# Side-chain edits in a minibinder against a Pseudomonadota thioesterase

A tryptophan on one helix of the target, a thioesterase from Pseudomonadota, marked a site that also took in neighbouring helical residues and the edge of a β-strand. A 75-residue minibinder was varied against this site, with each design compared with the baseline, meaning the best design up to that point. All structures and effects on binding came from computed models of the complex, and none was measured.

Target sequence: MVWDYPQPFARAVKPQESDIDGLNHTNNAVYVRWCEEVAWGHSEALGLSLADYHRLDRAMAIRRGEYDYVLPTLLGESLTLATWLFASDGKLTMDRRFQLIRDSDGATVLRGRWDLVCIELSSGRARRMPPEFCDIYLPAVVSSASLSTE

Starting binder sequence: MSAAARALLKLMREGIKIDWDPDSDGGRGKHQVFDFLFIFDPVQDRVFFYDPDEGRFQSVPYSDFERLLGRVLSR

In the starting model, binder K30, Q32 and F34 paired through backbone hydrogen bonds with target Y69, Y67 and G65. Binder F40 and P42 lay against the tryptophan, target W40, while the binder's second helix covered the target helix running through N28, A29, V32, R33 and E36.

## 1. H to V at position 31 and L to V at position 69

This variant's affinity was estimated to be lower than that of the baseline. Binder H31 had rested on target E66 and hydrogen-bonded to D68, and binder L69 had covered target A29 and V32. The variant could not be placed reliably. Valine lacks histidine's polar ring and leucine's reach, so either edit could have been responsible. Neither was kept.

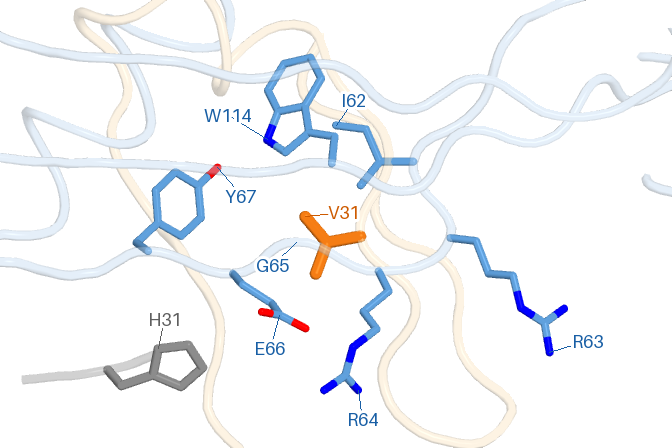
H to V at position 31, laid onto the earlier pose, with the old side chain in gray, the new in orange and target residues including R64, E66 and Y67 in blue. Throughout, dashed lines are the polar contacts of just the one model drawn; some don't hold up in repeat predictions, and the text doesn't count them.

## 2. L to G at position 37

With glycine at position 37, the binder was predicted to bind about as before. The leucine had lain across target A61, R63 and I119, whereas glycine only grazed I62 and R63. Binder D35 gained a salt bridge to target R63, and binder Q32 met target Y67, which may have offset the loss. The baseline was unchanged.

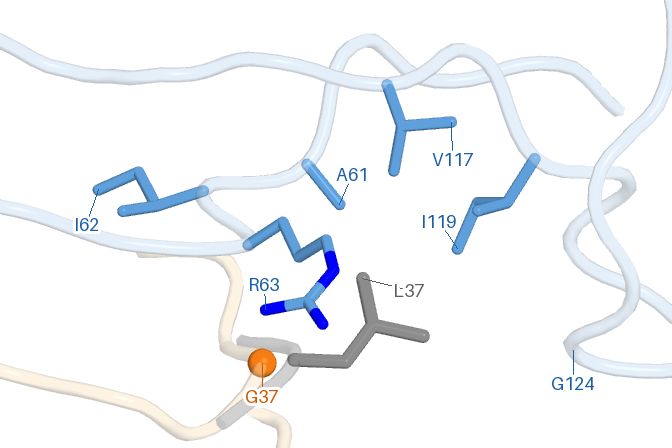
L to G at position 37, with target A61, I62, R63 and I119.

## 3. G to V at position 29

According to the model, G to V at position 29 likely diminished binding. The glycine sat in a binder loop, in marginal contact with target Y69 and V70, and the variant yielded no dependable arrangement of the complex. A β-branched residue may have disfavored the turn leading into the pairing strand. The edit was dropped.

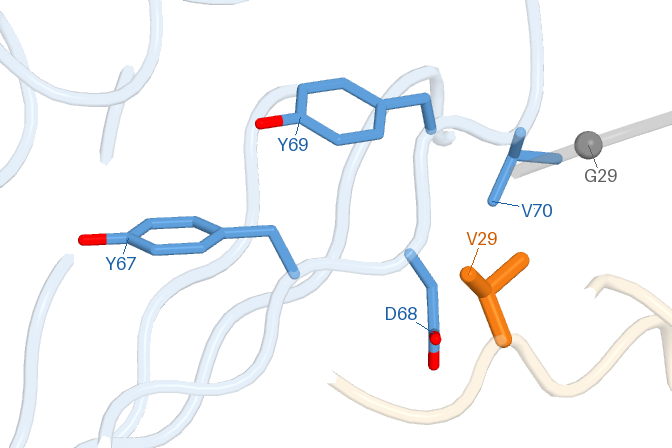
G to V at position 29, laid onto the earlier pose beside target Y67, D68, Y69 and V70.

## 4. L to F at position 69

The binder bearing phenylalanine at position 69 was predicted to engage the target less tightly than the baseline did. Leucine had fitted against target A29 and V32, but the variant's position on the target was uncertain. A rigid ring may have suited this meeting of helices poorly, and leucine was retained.

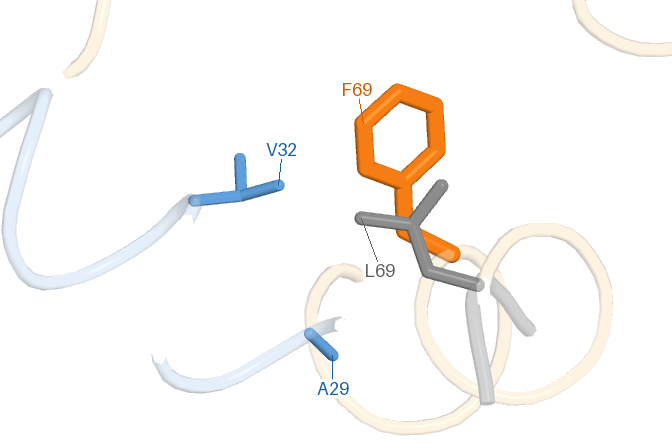
L to F at position 69, with target A29 and V32.

## 5. E to F at position 66

Introduced into the binder's second helix, E to F at position 66 gave a greatly improved computed affinity. The glutamate had scarcely reached target A29 and V30, whereas phenylalanine settled against V32 and R33. The ring probably buried the valine and the aliphatic stem of the arginine, a surface ill suited to a carboxylate.

Elsewhere, binder I39 gained contact with target I119, and binder F40 with target I62 and W114. Binder D35 lost its salt bridge to target R64, binder F36 its backbone bond to target R63, and binder L37 its contact with target I119. This design became the baseline.

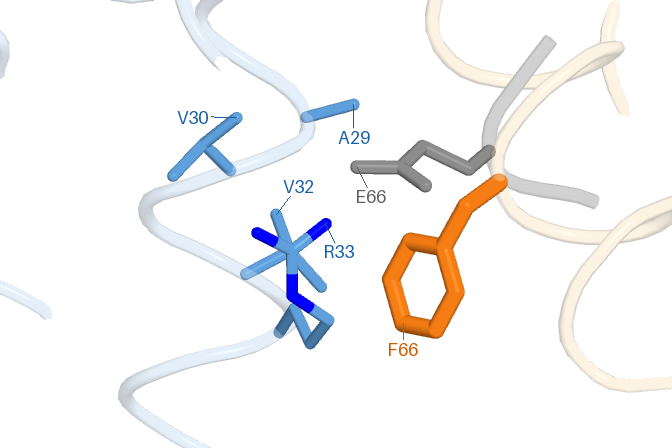
E to F at position 66, with target A29, V30, V32 and R33.

## 6. F to V at position 66

Carrying valine at position 66, the binder was expected to attach far less firmly. Valine fell short of target V32 and R33 and only brushed A29. Binder Y62 shifted its packing from target E36 to R33, binder F40 left target W114, and binder D41 lost a hydrogen bond to target H54. Hydrophobicity without reach appeared insufficient, and phenylalanine stayed.

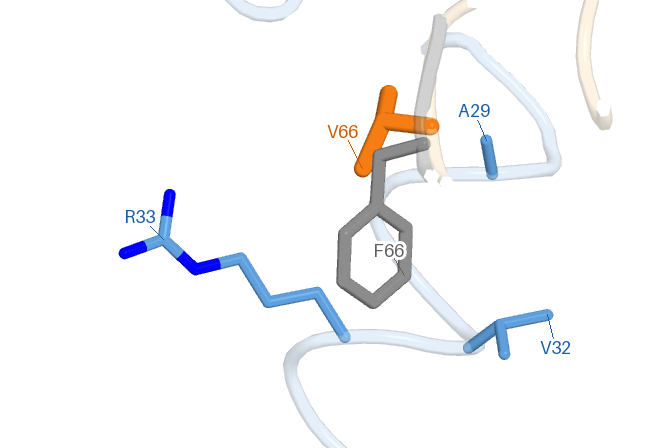
F to V at position 66, with target A29, V32 and R33.

## 7. D to Y at position 35 and L to E at position 37

The affinity of this double variant was estimated to fall below the baseline's. Binder D35 had been only loosely associated with target R63 and R64, and tyrosine now leaned on R64. Glutamate at position 37 kept leucine's contact with target R63 but lost A61. Removing an acid near the arginines or placing one beside nonpolar surface could each have been costly. The edits were not separated, and both were discarded.

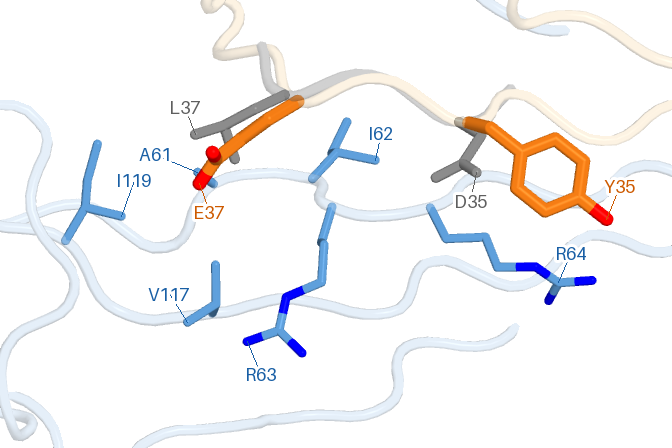
D to Y at position 35 and L to E at position 37, with target A61, R63, R64 and I119.

## 8. Q to H at position 32

Once histidine replaced glutamine at position 32, the modelled binder bound more loosely. Histidine preserved the backbone bond to target Y67 and the hydrogen bonding and packing with Y69, and it also reached N28. New polar links joined binder D35, F36 and G70 to target R64, R63 and N27, respectively, while binder I39 and D41 parted from target I119 and H54. These mixed changes did not explain the decline. The edit was not kept.

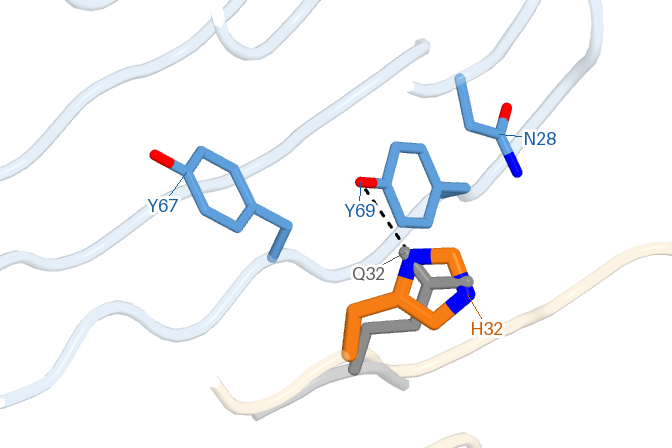
Q to H at position 32, with target N28, Y67 and Y69.

## 9. G to P at position 29

The model indicated that G to P at position 29 likely enhanced binding by a large margin. Where glycine had hardly met the target, proline nestled against N28 and Y69. Binder R28 gained contact with target P72, and binder H31 hydrogen-bonded to target E66 and the Y67 backbone, although binder L73 left target A29.

Since valine had fared worse here, added nonpolar bulk alone was an unlikely cause. Proline's ring restricts the backbone and may have held the loop in a shape suited to strand pairing. The edit joined F66 in the baseline.

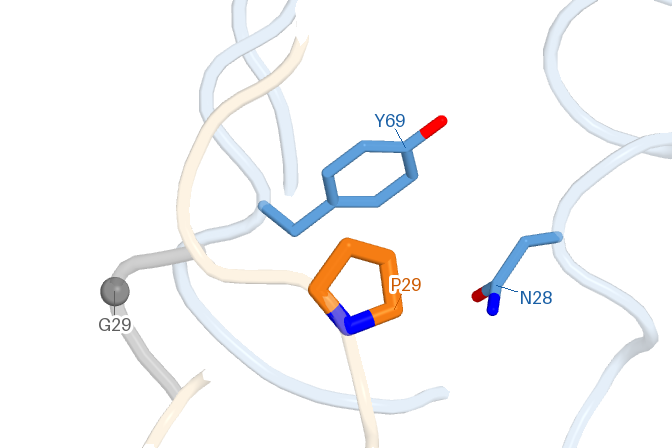
G to P at position 29, with the old binder laid onto the new pose beside target N28 and Y69.

## 10. L to F at position 37 and L to V at position 69

The binder bearing these edits was predicted to engage the target far less tightly than the baseline. Phenylalanine extended the contacts of position 37 from target A61 and R63 to I62, V117 and I119. Valine at position 69 kept target A29 but lost V32. Binder L73 also lost a backbone hydrogen bond to target N28, and binder Q32 its packing against target Y67.

Every design altering binder L69 had fared worse, which cast suspicion on the shorter side chain, but the phenylalanine could not be excluded. Neither edit was carried forward.

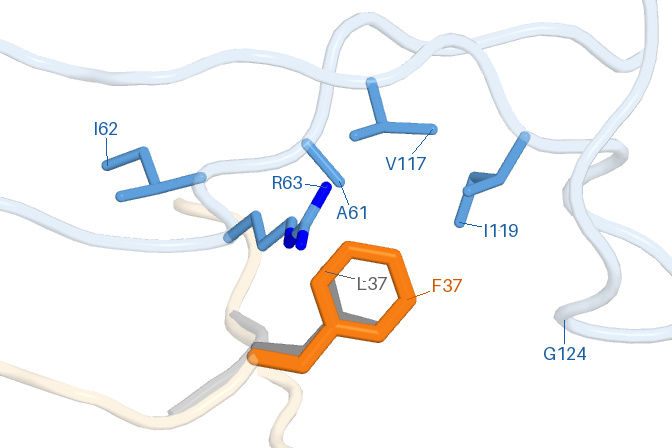
L to F at position 37, with target A61, I62, R63, V117 and I119.

## 11. F to A at position 38

F to A at position 38 left the computed affinity roughly conserved. Alanine gave up the ring's contact with target I62 but maintained the backbone hydrogen bond to it, suggesting that this strand position acted mainly through its main chain. Binder F40 lost contact with target W114, and binder L73 its bond to target N28, without evident cost. The baseline kept phenylalanine.

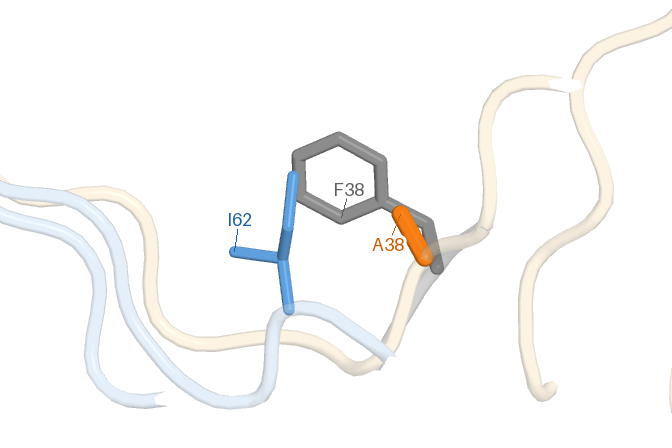
F to A at position 38, with target I62.

## 12. Q to V at position 32 and F to I at position 34

Carrying both edits, the binder was expected to attach more firmly. Binder V32 kept the backbone bond to target Y67 and the contact with Y69, but lacked glutamine's hydrogen bond to Y69 and its packing against Y67. Binder I34 still paired with target G65 and rested on Y67, without the ring's packing against target V32 and G65. Binder H31 lost its hydrogen bond to target E66.

The contacts therefore did not account for the gain. Valine and isoleucine favor β-structure and may have stabilized the pairing strand, though neither was tested alone. Both entered the baseline.

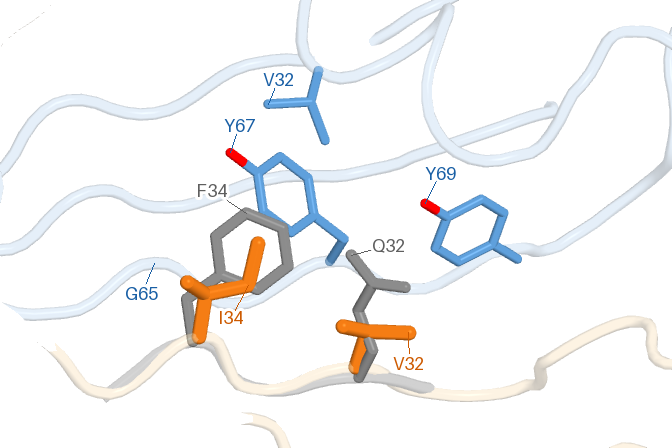
Q to V at position 32 and F to I at position 34, with target V32, G65, Y67 and Y69.

## 13. F to Y at position 66

The affinity of the variant with tyrosine at position 66 was estimated to be lower than the baseline's. Tyrosine still covered target V32 and R33 and added A29, while binder I34 lost contact with target Y67. The hydroxyl may have been costly to bury against a largely nonpolar patch, or may have nudged the binder out of its fit. Phenylalanine was retained.

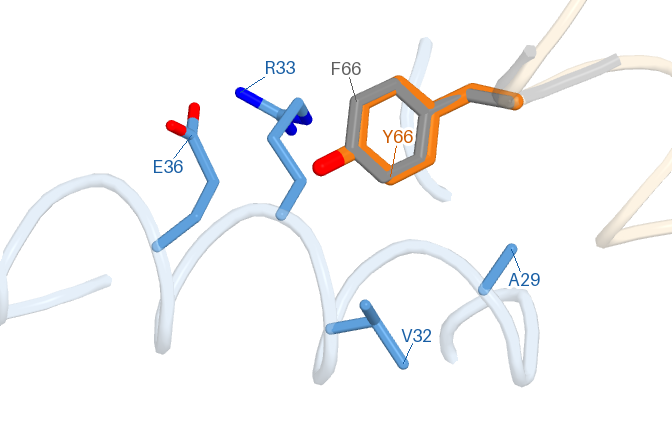
F to Y at position 66, with target A29, V32, R33 and E36.

## 14. L to V at position 37

With valine at position 37, the binder was predicted to bind much as before. The shorter side chain stayed on target R63 but no longer reached A61. Together with the glycine design, this suggested that bulk here contributed little. The baseline did not change.

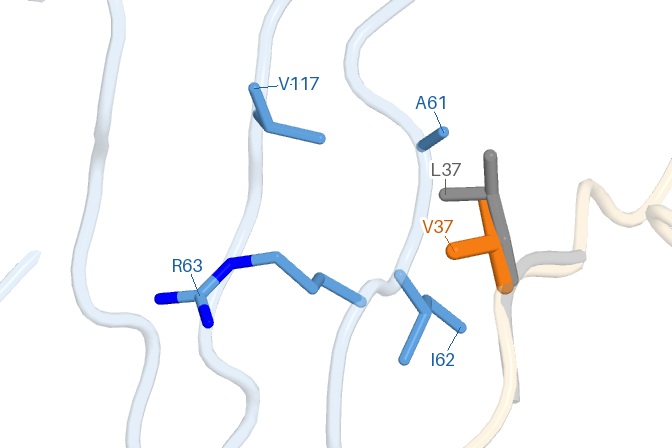
L to V at position 37, with target A61, I62, R63 and V117.

## 15. G to L at position 27

By the model's account, G to L at position 27 likely had no appreciable effect on binding. The loop glycine had skimmed target N28, and leucine instead lay against target L23. This nonpolar contact was perhaps too peripheral to matter, and the edit was not adopted.

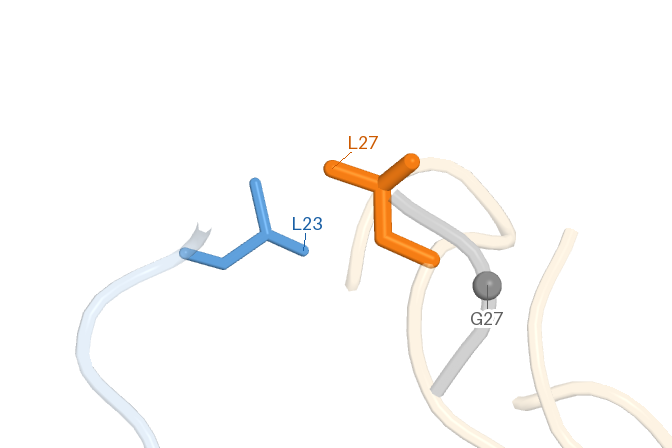
G to L at position 27, with target L23.

## 16. F to L at position 40 and V to E at position 43

The binder bearing this pair was predicted to engage the target less tightly than the baseline. Leucine kept the contact with target E36 and the backbone hydrogen bond to W40, but did not reach I62 or W114. Glutamate remained on target L50, as valine had, while bringing its negative charge near target E44. Binder Q44 gained a hydrogen bond to target H54. Reduced packing, charge repulsion or both may have outweighed that bond, and the edits were dropped.

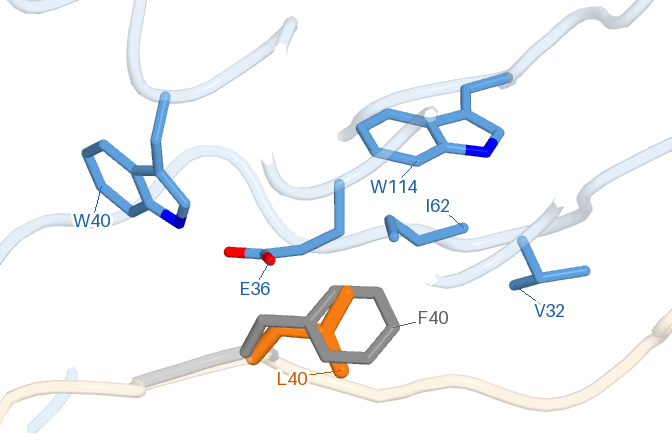
F to L at position 40, with target E36, W40, I62 and W114.

## The resulting binder and the demands of the site

Design 12 ranked highest, with predicted binding far better than that of the start. It carried G to P at position 29, Q to V at position 32, F to I at position 34 and E to F at position 66.

Final binder sequence: MSAAARALLKLMREGIKIDWDPDSDGGRPKHVVIDFLFIFDPVQDRVFFYDPDEGRFQSVPYSDFFRLLGRVLSR

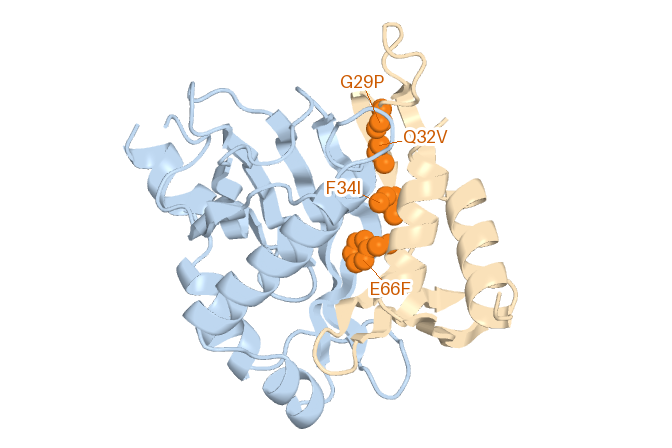
The whole final complex, with the target in pale blue, the binder in pale orange and side chains that differ from the start as orange spheres.

The predictions favored a binder that paired with the target's strand edge through the backbone of positions 30, 32, 34 and 38. Proline at position 29 suited the approach to this edge, and the β-branched pair V32 and I34 suited the strand itself. Against the target helix bearing A29, V32 and R33, the preferred side chains were phenylalanine at binder position 66 and leucine at 69. Near target W40 and L50, binder F40 and V43 were favored, although they were only tested together. Binder positions 37 and 38 tolerated smaller side chains, and position 27 a larger one.

The predictions argued against valine at binder position 29, histidine at 32, phenylalanine at 69, and a charged, short or hydroxyl-bearing residue at 66. Paired edits cast less certain doubt on valine at 31 or 69, tyrosine at 35, glutamate or phenylalanine at 37, leucine at 40 and an acid at 43. Overall, they favored a well-formed pairing strand and closely fitted nonpolar side chains over simply adding contacts.